# Side-chain changes in a minibinder against a site-specific integrase

The target was a site-specific integrase from Gammaproteobacteria, or possibly one domain of it. Enzymes of this kind recombine DNA at defined sequences.

Target sequence: MRFAVQSGIIDYNPAQEIAGAVATAKRQHRAALELNRIPELLHRIDHYSGRPLTRLAVELTLLVFIRSSELRFARWSEVDFETAMWTIPGEREPLEGVKHSQRGSKMKTPHLVPLSRQALAILEKIKSMNGNRELIFVGDHDPRKPMSENTVNKALRVMGYDTKTEVCGHGFRTMACSSLIESGLWSRDAVERQMSHQERNSVRAAYIHKAEHLGERRLMLQWWADYLDANREKGVSPFDFGKVNN

The site spanned helices and loops, and was rich in arginine, lysine and histidine, with acidic and nonpolar residues among them. The binder was a 66-residue minibinder with three helices.

Starting binder sequence: DLEDWEMFAPSDEEIAEYDRKLEIIADYLDNYGKKDKSDDIAYFSLRDLFDDIDEYRELKADEEAQ

Computed backbone of the complex, before any changes:
């Protein structure tokens, strides 16, 4: 804001609009941990005593910070281990008796999700358990049905978190986004494309195909996974980790 | 859960106002070419809020269609 004000293009400074919007979002947002509690979170995930598939789902959600429906309906056919890419289709074949199971990516177009080495390792572990099934995240009692939509949040509650005030699975998106921005390494466009937000300008939505930024996003997701690993050993801020490991 | 969303959900008029503000904020950030961390964090927080609202509306519409 200072540069814009000093340059004399300011009849309007959106900082006040941003501040108002942030206050509204805080009243209405899903809970995310302060970044300095990431070591605590990783410790509690590592010591989760429930289903191994549930722990792996929590870990993968943190590593790729996608939406619950994008994760829980995932099929093995969507993952390419050779290119390290998960392609979430815009729409999936419905599962009989399972509400919303036709849902793919939020935007209804394919969402490309680069996979860090750590994310691939998680998927390999799951494959050793469920590789013969269509779904990656199978239900407890019927492997033809998906993991419940509440499974990640239940796991966080078992770990001792209040999912309304401390952290929920969706809040992993806020934690990742904040960390990526605080690192100073990644372009706004790469973060935006990774978050897969809906284009709200109807004119631009009608005519624009946004660049995927895949090269940057591969590096960004790998950095995020490495940042999480560094926090397992010792708390480190995104800025400090980005400075040493950029 | 739907109960949390009912406490949480702004009115349609509030949503339309926030959509317009998002467009102004996005245009401002794009046009200056300036990377301000606090502006980017606020921008993404607001975008994520609207994605949550869209998800709630889809779930509510699907429940009512049944």
């Amino acid at each position: 804001m200072r540069f814009a004000v000093q340059s004399g293009i300011i009849d309007y400074n959106p900082a006040q609009e941003i501040a108002g919007a942030v206050a509204t979002a805080k009243r209405q947002h899903r809970a995310a941990l302060e970044l300095n509690r990431i070591p605590e979170l990783l410790h509690r995930i590592d010591h989760y005593s429930g289903r191994p598939l549930t722990r792996l789902a929590v870990e993968l959600t943190l590593l790729v910070f996608i939406r619950s429906s994008e994760l829980r309906f995932a099929r093995w056919s969507e993952v390419d281990f050779e290119t390290a890419m998960w392609t979430i289709p815009g729409e999936r074949e419905p599962l009989e008796g399972v509400k919303h199971s036709q849902r793919g990516s939020k935007m209804k177009t394919p969402h490309l999700v680069p996979l860090s080495r750590q994310a691939l390792a998680i998927l390999e572990k799951i494959k050793s358990m469920n590789g013969n099934r269509e779904l990656i995240f199978v239900g407890d009692h019927d492997p033809r049905k998906p993991m419940s939509e509440n499974t990640v949040n239940k796991a966080l509650r078992v770990m001792g978190y209040d999912t309304k005030t401390e952290v929920c699975g969706h809040g992993f998106r806020t934690m990742a986004c904040s960390s990526l921005i605080e690192s100073g390494l990644w372009s706004r466009d790469a973060v935006e494309r990774q978050m897969s937000h809906q284009e709200r300008n109807s004119v631009r939505a009608a005519y624009i195909h946004k660049a995927e930024h895949l090269g940057e996003r591969r590096l960004m997701l790998q950095w995020w996974a490495d940042y999480l690993d560094a926090n397992r050993e010792k708390g480190v801020s995104p800025f400090d980790f980005g400075k040493v490991n950029n | 859960d739907l109960e949390d969303w009912e406490m949480f959900a702004p009115s349609d008029e509030e949503i339309a106002e926030y959509d317009r503000k998002l467009e102004i904020i996005a245009d401002y950030l794009d046009n200056y070419g300036k990377k301000d961390k606090s502006d980017d964090i606020a921008y993404f927080s607001l975008r994520d809020l609207f994605d949550d609202i869209d998800e709630y509306r889809e779930l509510k519409a699907d429940e009512e269609a049944q």

All effects on binding described here came from a computational assessment of the interface, not from experiment, and the structures were computed too. Each variant was made from, and compared with, the working design, meaning the best design up to that point.

## 1. Asp48→Glu

Asp48, in binder helix 3, formed a hydrogen bond with target His170 and a salt bridge with target Arg173. With glutamate in its place, the variant was predicted to bind more tightly, and it became the working design.

Glu48 kept these partners, reached target Met195, and both touched and hydrogen-bonded to target His197. Its extra methylene probably let the same negative charge engage more of this polar patch.

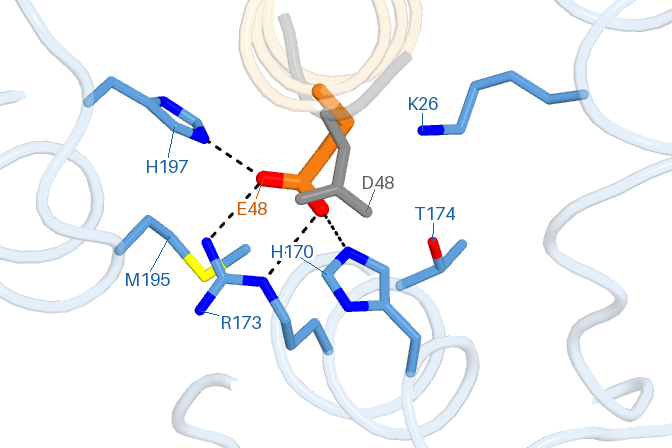
Asp48→Glu, with the old side chain in gray, the new one in orange, and target residues including His170, Arg173, Met195 and His197 in blue. In every panel, a dashed line is a polar contact in that particular model; the text counts only contacts that most of the models share.

## 2. Asp51→Glu

One helical turn along, binder Asp51 made salt bridges with target Arg67 and Arg173 and a backbone hydrogen bond to target Lys106. The same lengthening here gave weaker predicted binding, so Asp51 stayed.

Glu51 still paired with Arg67 and lay against target His197, but it lost Arg173 and Lys106. The shorter aspartate seems to have placed its charge better between the arginines.

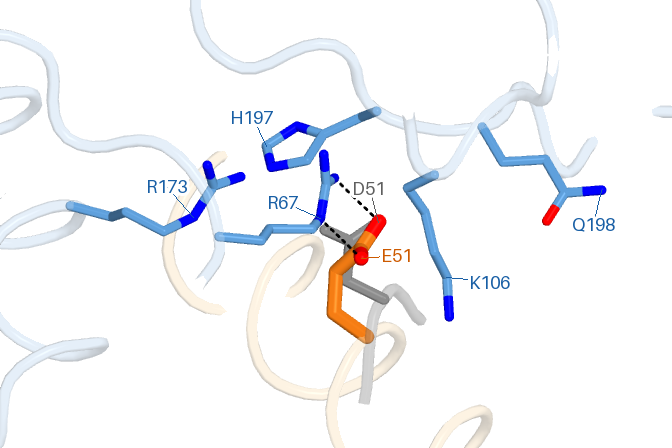
Asp51→Glu beside target Arg67, Lys106, Arg173 and His197.

## 3. Arg47→His

Arg47, also in binder helix 3, formed a salt bridge with target Glu192, rested against target His197 and hydrogen-bonded to the backbone of target Gln198. By the model, the histidine variant was far less likely to bind, and it was dropped.

The variant could not be placed reliably on the target, so its contacts were unknown. Histidine is shorter than arginine and usually uncharged, and it presumably could not sustain the same links.

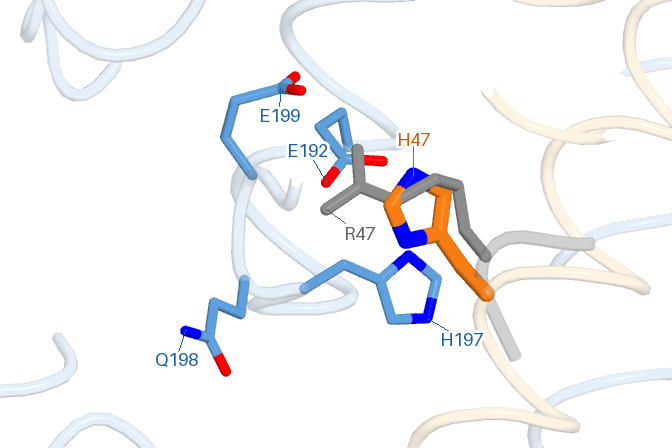
Position of Arg47→His, with target Glu192, His197, Gln198 and Glu199.

## 4. Leu46→Val

The neighboring binder residue, Leu46, made a nonpolar contact with target Ile18. Changing it to valine left the design much less likely to bind, by the model, and leucine was retained.

Again no trustworthy bound structure emerged. Valine has less reach, and its branching near the backbone suits helices poorly, so either the contact or the binder's own fold may have suffered.

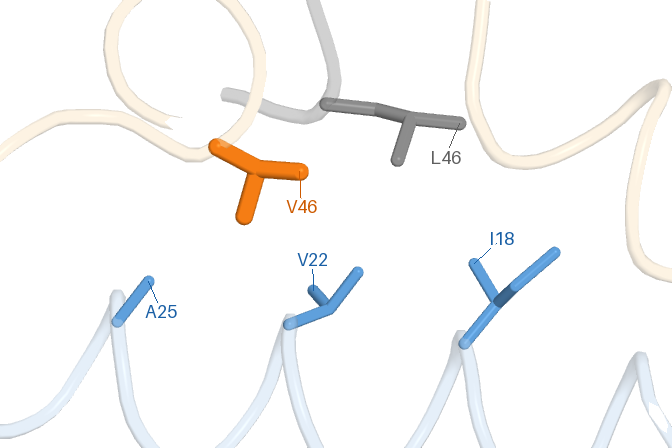
Position of Leu46→Val, with target Ile18, Val22 and Ala25.

## 5. Asp39→Tyr

Early in binder helix 3, Asp39 hydrogen-bonded to target Asn13 and Gln16. Tyrosine left predicted binding about the same and was not carried forward.

Tyr39 gave up those hydrogen bonds and leaned on target Ile18, while binder Tyr43 lost its hold on target Glu192. The new nonpolar contact may have roughly offset the losses.

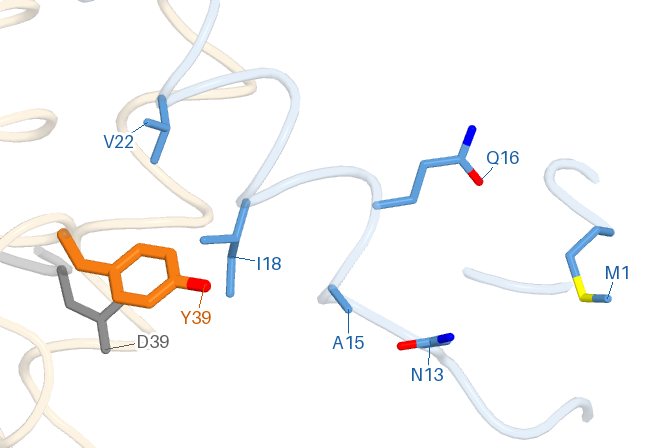
Asp39→Tyr among target Asn13, Gln16, Ile18 and Val22.

## 6. Asp39→Lys

Binder Asp39, still hydrogen-bonded to target Asn13 and Gln16, was next changed to lysine. This variant was predicted to bind more tightly and became the working design.

Lys39 lay against target Ile18 and Val22 without forming a salt bridge. Lysine carries its charge on a long, flexible hydrocarbon stem, which may have fitted this nonpolar patch better than aspartate or the rigid tyrosine ring. Contacts also shifted elsewhere, so the cause may not have been purely local.

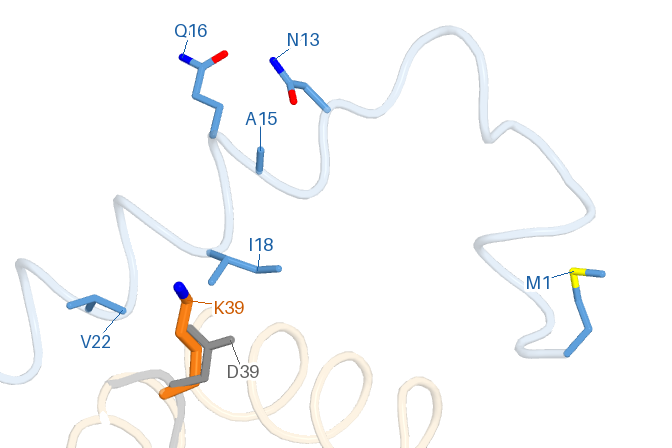
Asp39→Lys among target Asn13, Gln16, Ile18 and Val22.

## 7. Phe44→Arg

Phe44 of binder helix 3 sat in a pocket lined by target Cys177, Ile181, Arg188, Val191 and Glu192. The arginine variant was predicted to bind far more weakly and was set aside.

Arg44 gained a salt bridge with Glu192 and a hydrogen bond to the Arg188 backbone. However, it lost Val191 and brought its positive charge close to that of Arg188. Repulsion and the cost of burying a charge probably outweighed the new polar bonds.

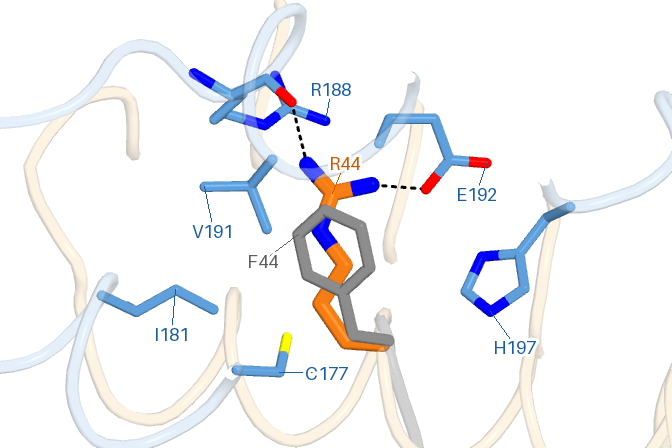
Phe44→Arg with target Cys177, Ile181, Arg188, Val191 and Glu192.

## 8. Glu23→Asp

In binder helix 2, Glu23 hydrogen-bonded to target Asn201 and formed a salt bridge with target Arg204. Shortening it to aspartate made no real difference to predicted binding, and Glu23 remained.

Asp23 kept the same interactions, which suggests that this spot could accommodate an acid of either length.

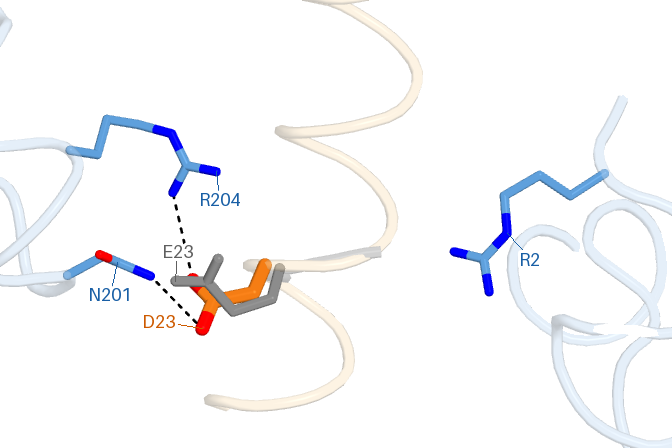
Glu23→Asp near target Asn201 and Arg204.

## 9. Phe44→Tyr

This mutation added a hydroxyl to binder Phe44, whose ring touched target Cys177, Ile181, Arg188, Val191 and Glu192. Predicted binding weakened, so the working design kept phenylalanine.

Tyr44 preserved those contacts and added a hydrogen bond to the Arg188 backbone, so the pocket contacts alone did not explain the result. Stripping water from the hydroxyl may have cost more than the bond returned. Together with the arginine variant, this suggested a preference for a wholly nonpolar side chain.

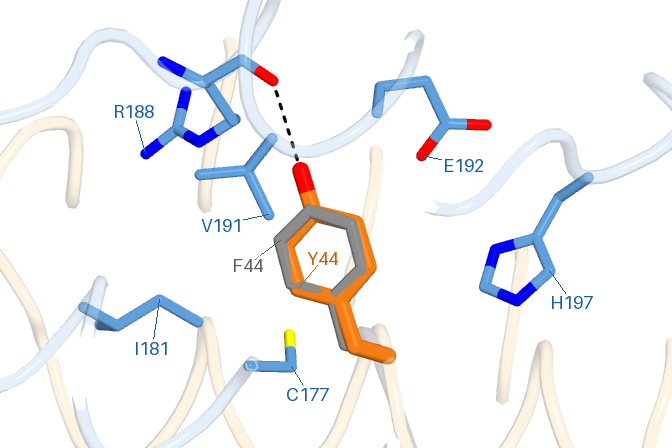
Phe44→Tyr with target Cys177, Ile181, Arg188, Val191 and Glu192.

## 10. Ser45→Leu

Ser45, in binder helix 3, touched target Ala25. The leucine variant was about as likely to bind, by the model, and was not adopted.

Leu45 kept Ala25 and also reached target His29 and Thr174. Other contacts disappeared, including that of binder Phe8 with His29, so gains and losses may have canceled.

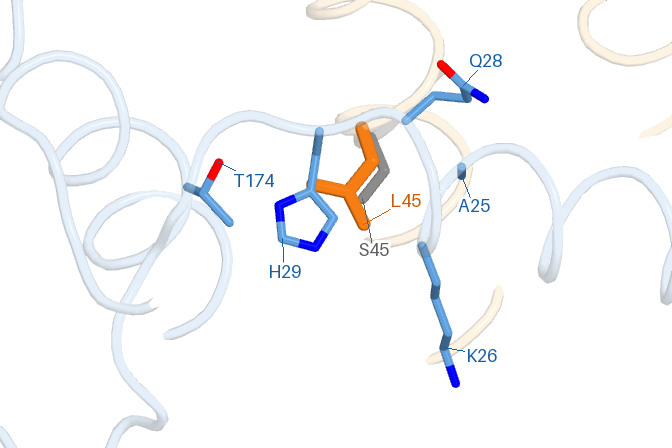
Ser45→Leu beside target Ala25, His29 and Thr174.

## 11. Leu59→Asn

Toward the end of binder helix 3, Leu59 rested on His100 in a target loop. Predicted binding was essentially unchanged with asparagine, and Leu59 stayed.

Asn59 hydrogen-bonded to target His100 and Arg103. These polar bonds were apparently worth about as much as the nonpolar contact they replaced.

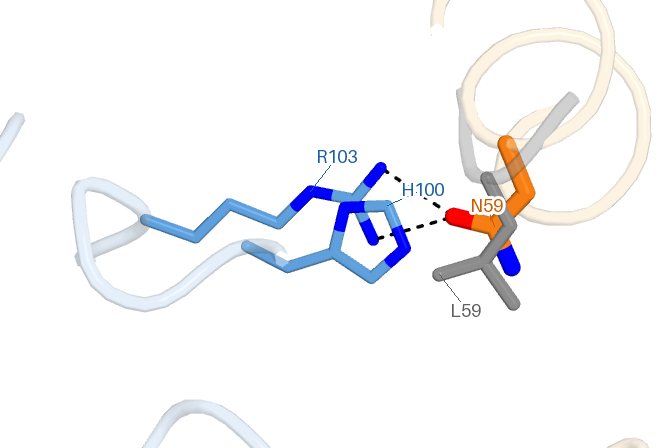
Leu59→Asn with target His100 and Arg103.

## 12. Ser45→Glu

Binder Ser45, in contact with target Ala25, was this time replaced by glutamate. The variant was predicted to bind about as tightly as the working design, which kept its serine.

Glu45 traded the Ala25 contact for a salt bridge with target Lys26. Charged groups already interact well with water, which may be why pairing them brought no clear benefit.

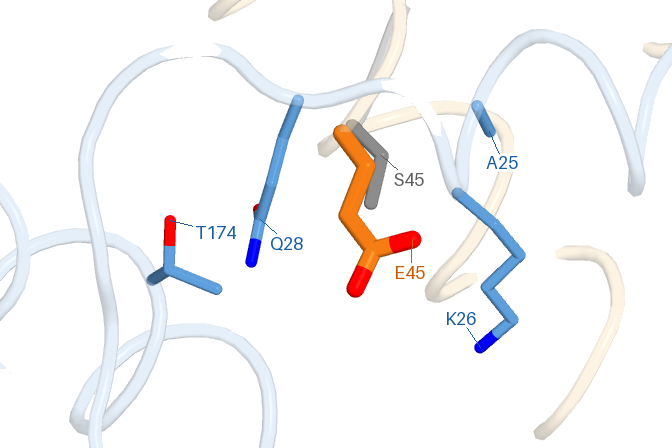
Ser45→Glu beside target Ala25, Lys26 and Gln28.

## 13. Glu63→Tyr

Glu63, near the binder's C-terminus, had no lasting contact with the target. Substituting tyrosine left modelled binding much as it was, and the mutation was not kept.

Tyr63 found no steady partner either. Although contacts shifted elsewhere, this position probably lay too far from the target to matter.

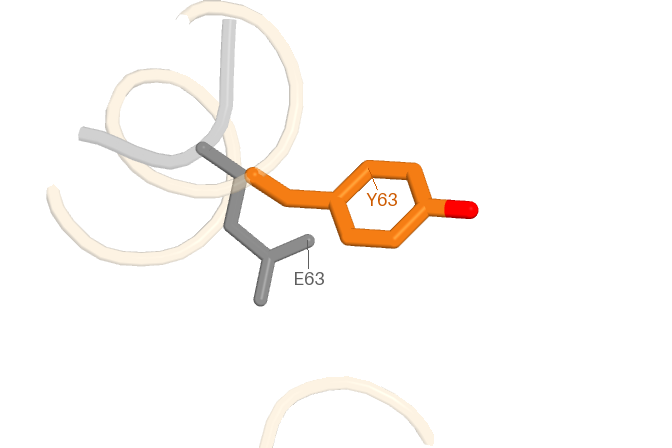
Glu63→Tyr, with the old binder superimposed on the new pose and no target residue near enough to draw.

## 14. Asp40→Leu and Asp62→Glu

These mutations lay at opposite ends of binder helix 3. Asp40 touched target Ile181 and formed a salt bridge with target Arg188, while Asp62 touched and hydrogen-bonded to target His100. The double variant was predicted to bind more tightly, and both mutations entered the working design.

Leu40 lost the salt bridge but nestled against Ile181 and Arg188. Glu62 kept His100 and added a salt bridge with target Arg103. Nonpolar contact at the rim of the pocket holding binder Phe44 may have helped, as may the longer acid's reach. Neither mutation was tested alone, so their contributions could not be separated.

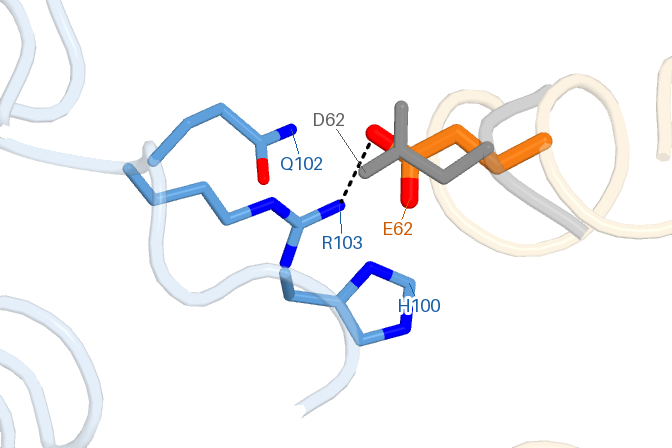
Asp62→Glu with target His100, Gln102 and Arg103.

## 15. Asp54→Tyr

Asp54, in binder helix 3, formed a salt bridge with target Arg200. With tyrosine there, predicted binding held about level, and the working design was unchanged.

Tyr54 lay against Arg200 instead. Aromatic rings can associate favorably with arginine, which may have compensated for the lost charge pair.

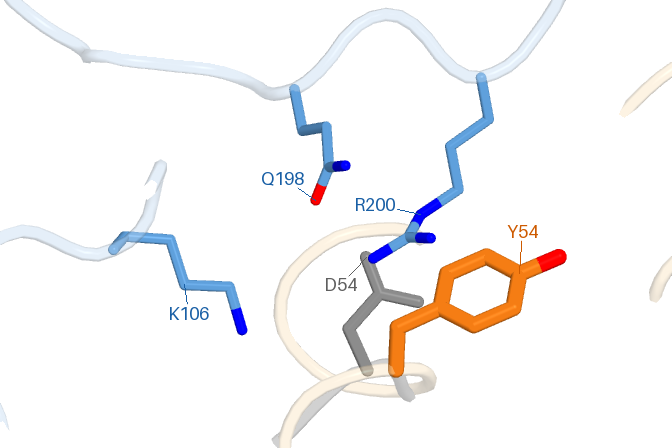
Asp54→Tyr near target Lys106, Gln198 and Arg200.

## The final design

The best design overall was variant 14, carrying Asp39→Lys, Asp40→Leu, Asp48→Glu and Asp62→Glu. It was predicted to bind far more tightly than the starting binder, and its interface was modelled with confidence.

Final binder sequence: DLEDWEMFAPSDEEIAEYDRKLEIIADYLDNYGKKDKSKLIAYFSLRELFDDIDEYRELKAEEEAQ

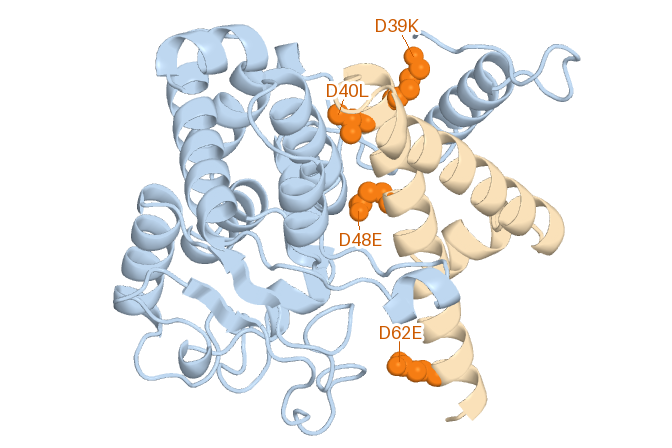
The whole final complex, with the target in pale blue, the binder in pale orange and the side chains that differ from the start as orange spheres.

## What this target wants from a binder

The predictions favored an interface carried mainly by binder helix 3, with nonpolar contacts concentrated toward its beginning. They preferred phenylalanine at binder position 44, in the pocket around target Ile181 and Val191, along with leucine at 46 and lysine at 39 against the target helix bearing Ile18 and Val22.

Farther along, they favored complementary charges with suitable reach: binder Arg47 for target Glu192, the longer Glu48 for target His170, Arg173 and His197, and the shorter Asp51 for target Arg67 and Arg173. Binder Leu40 and Glu62 were favored as a pair. The mutations tried at binder positions 23, 45, 54, 59 and 63 made little predicted difference, even when they added contacts.

By the model, the changes to avoid in the binder were a charge or hydroxyl at 44, valine at 46, histidine at 47 and a longer acid at 51.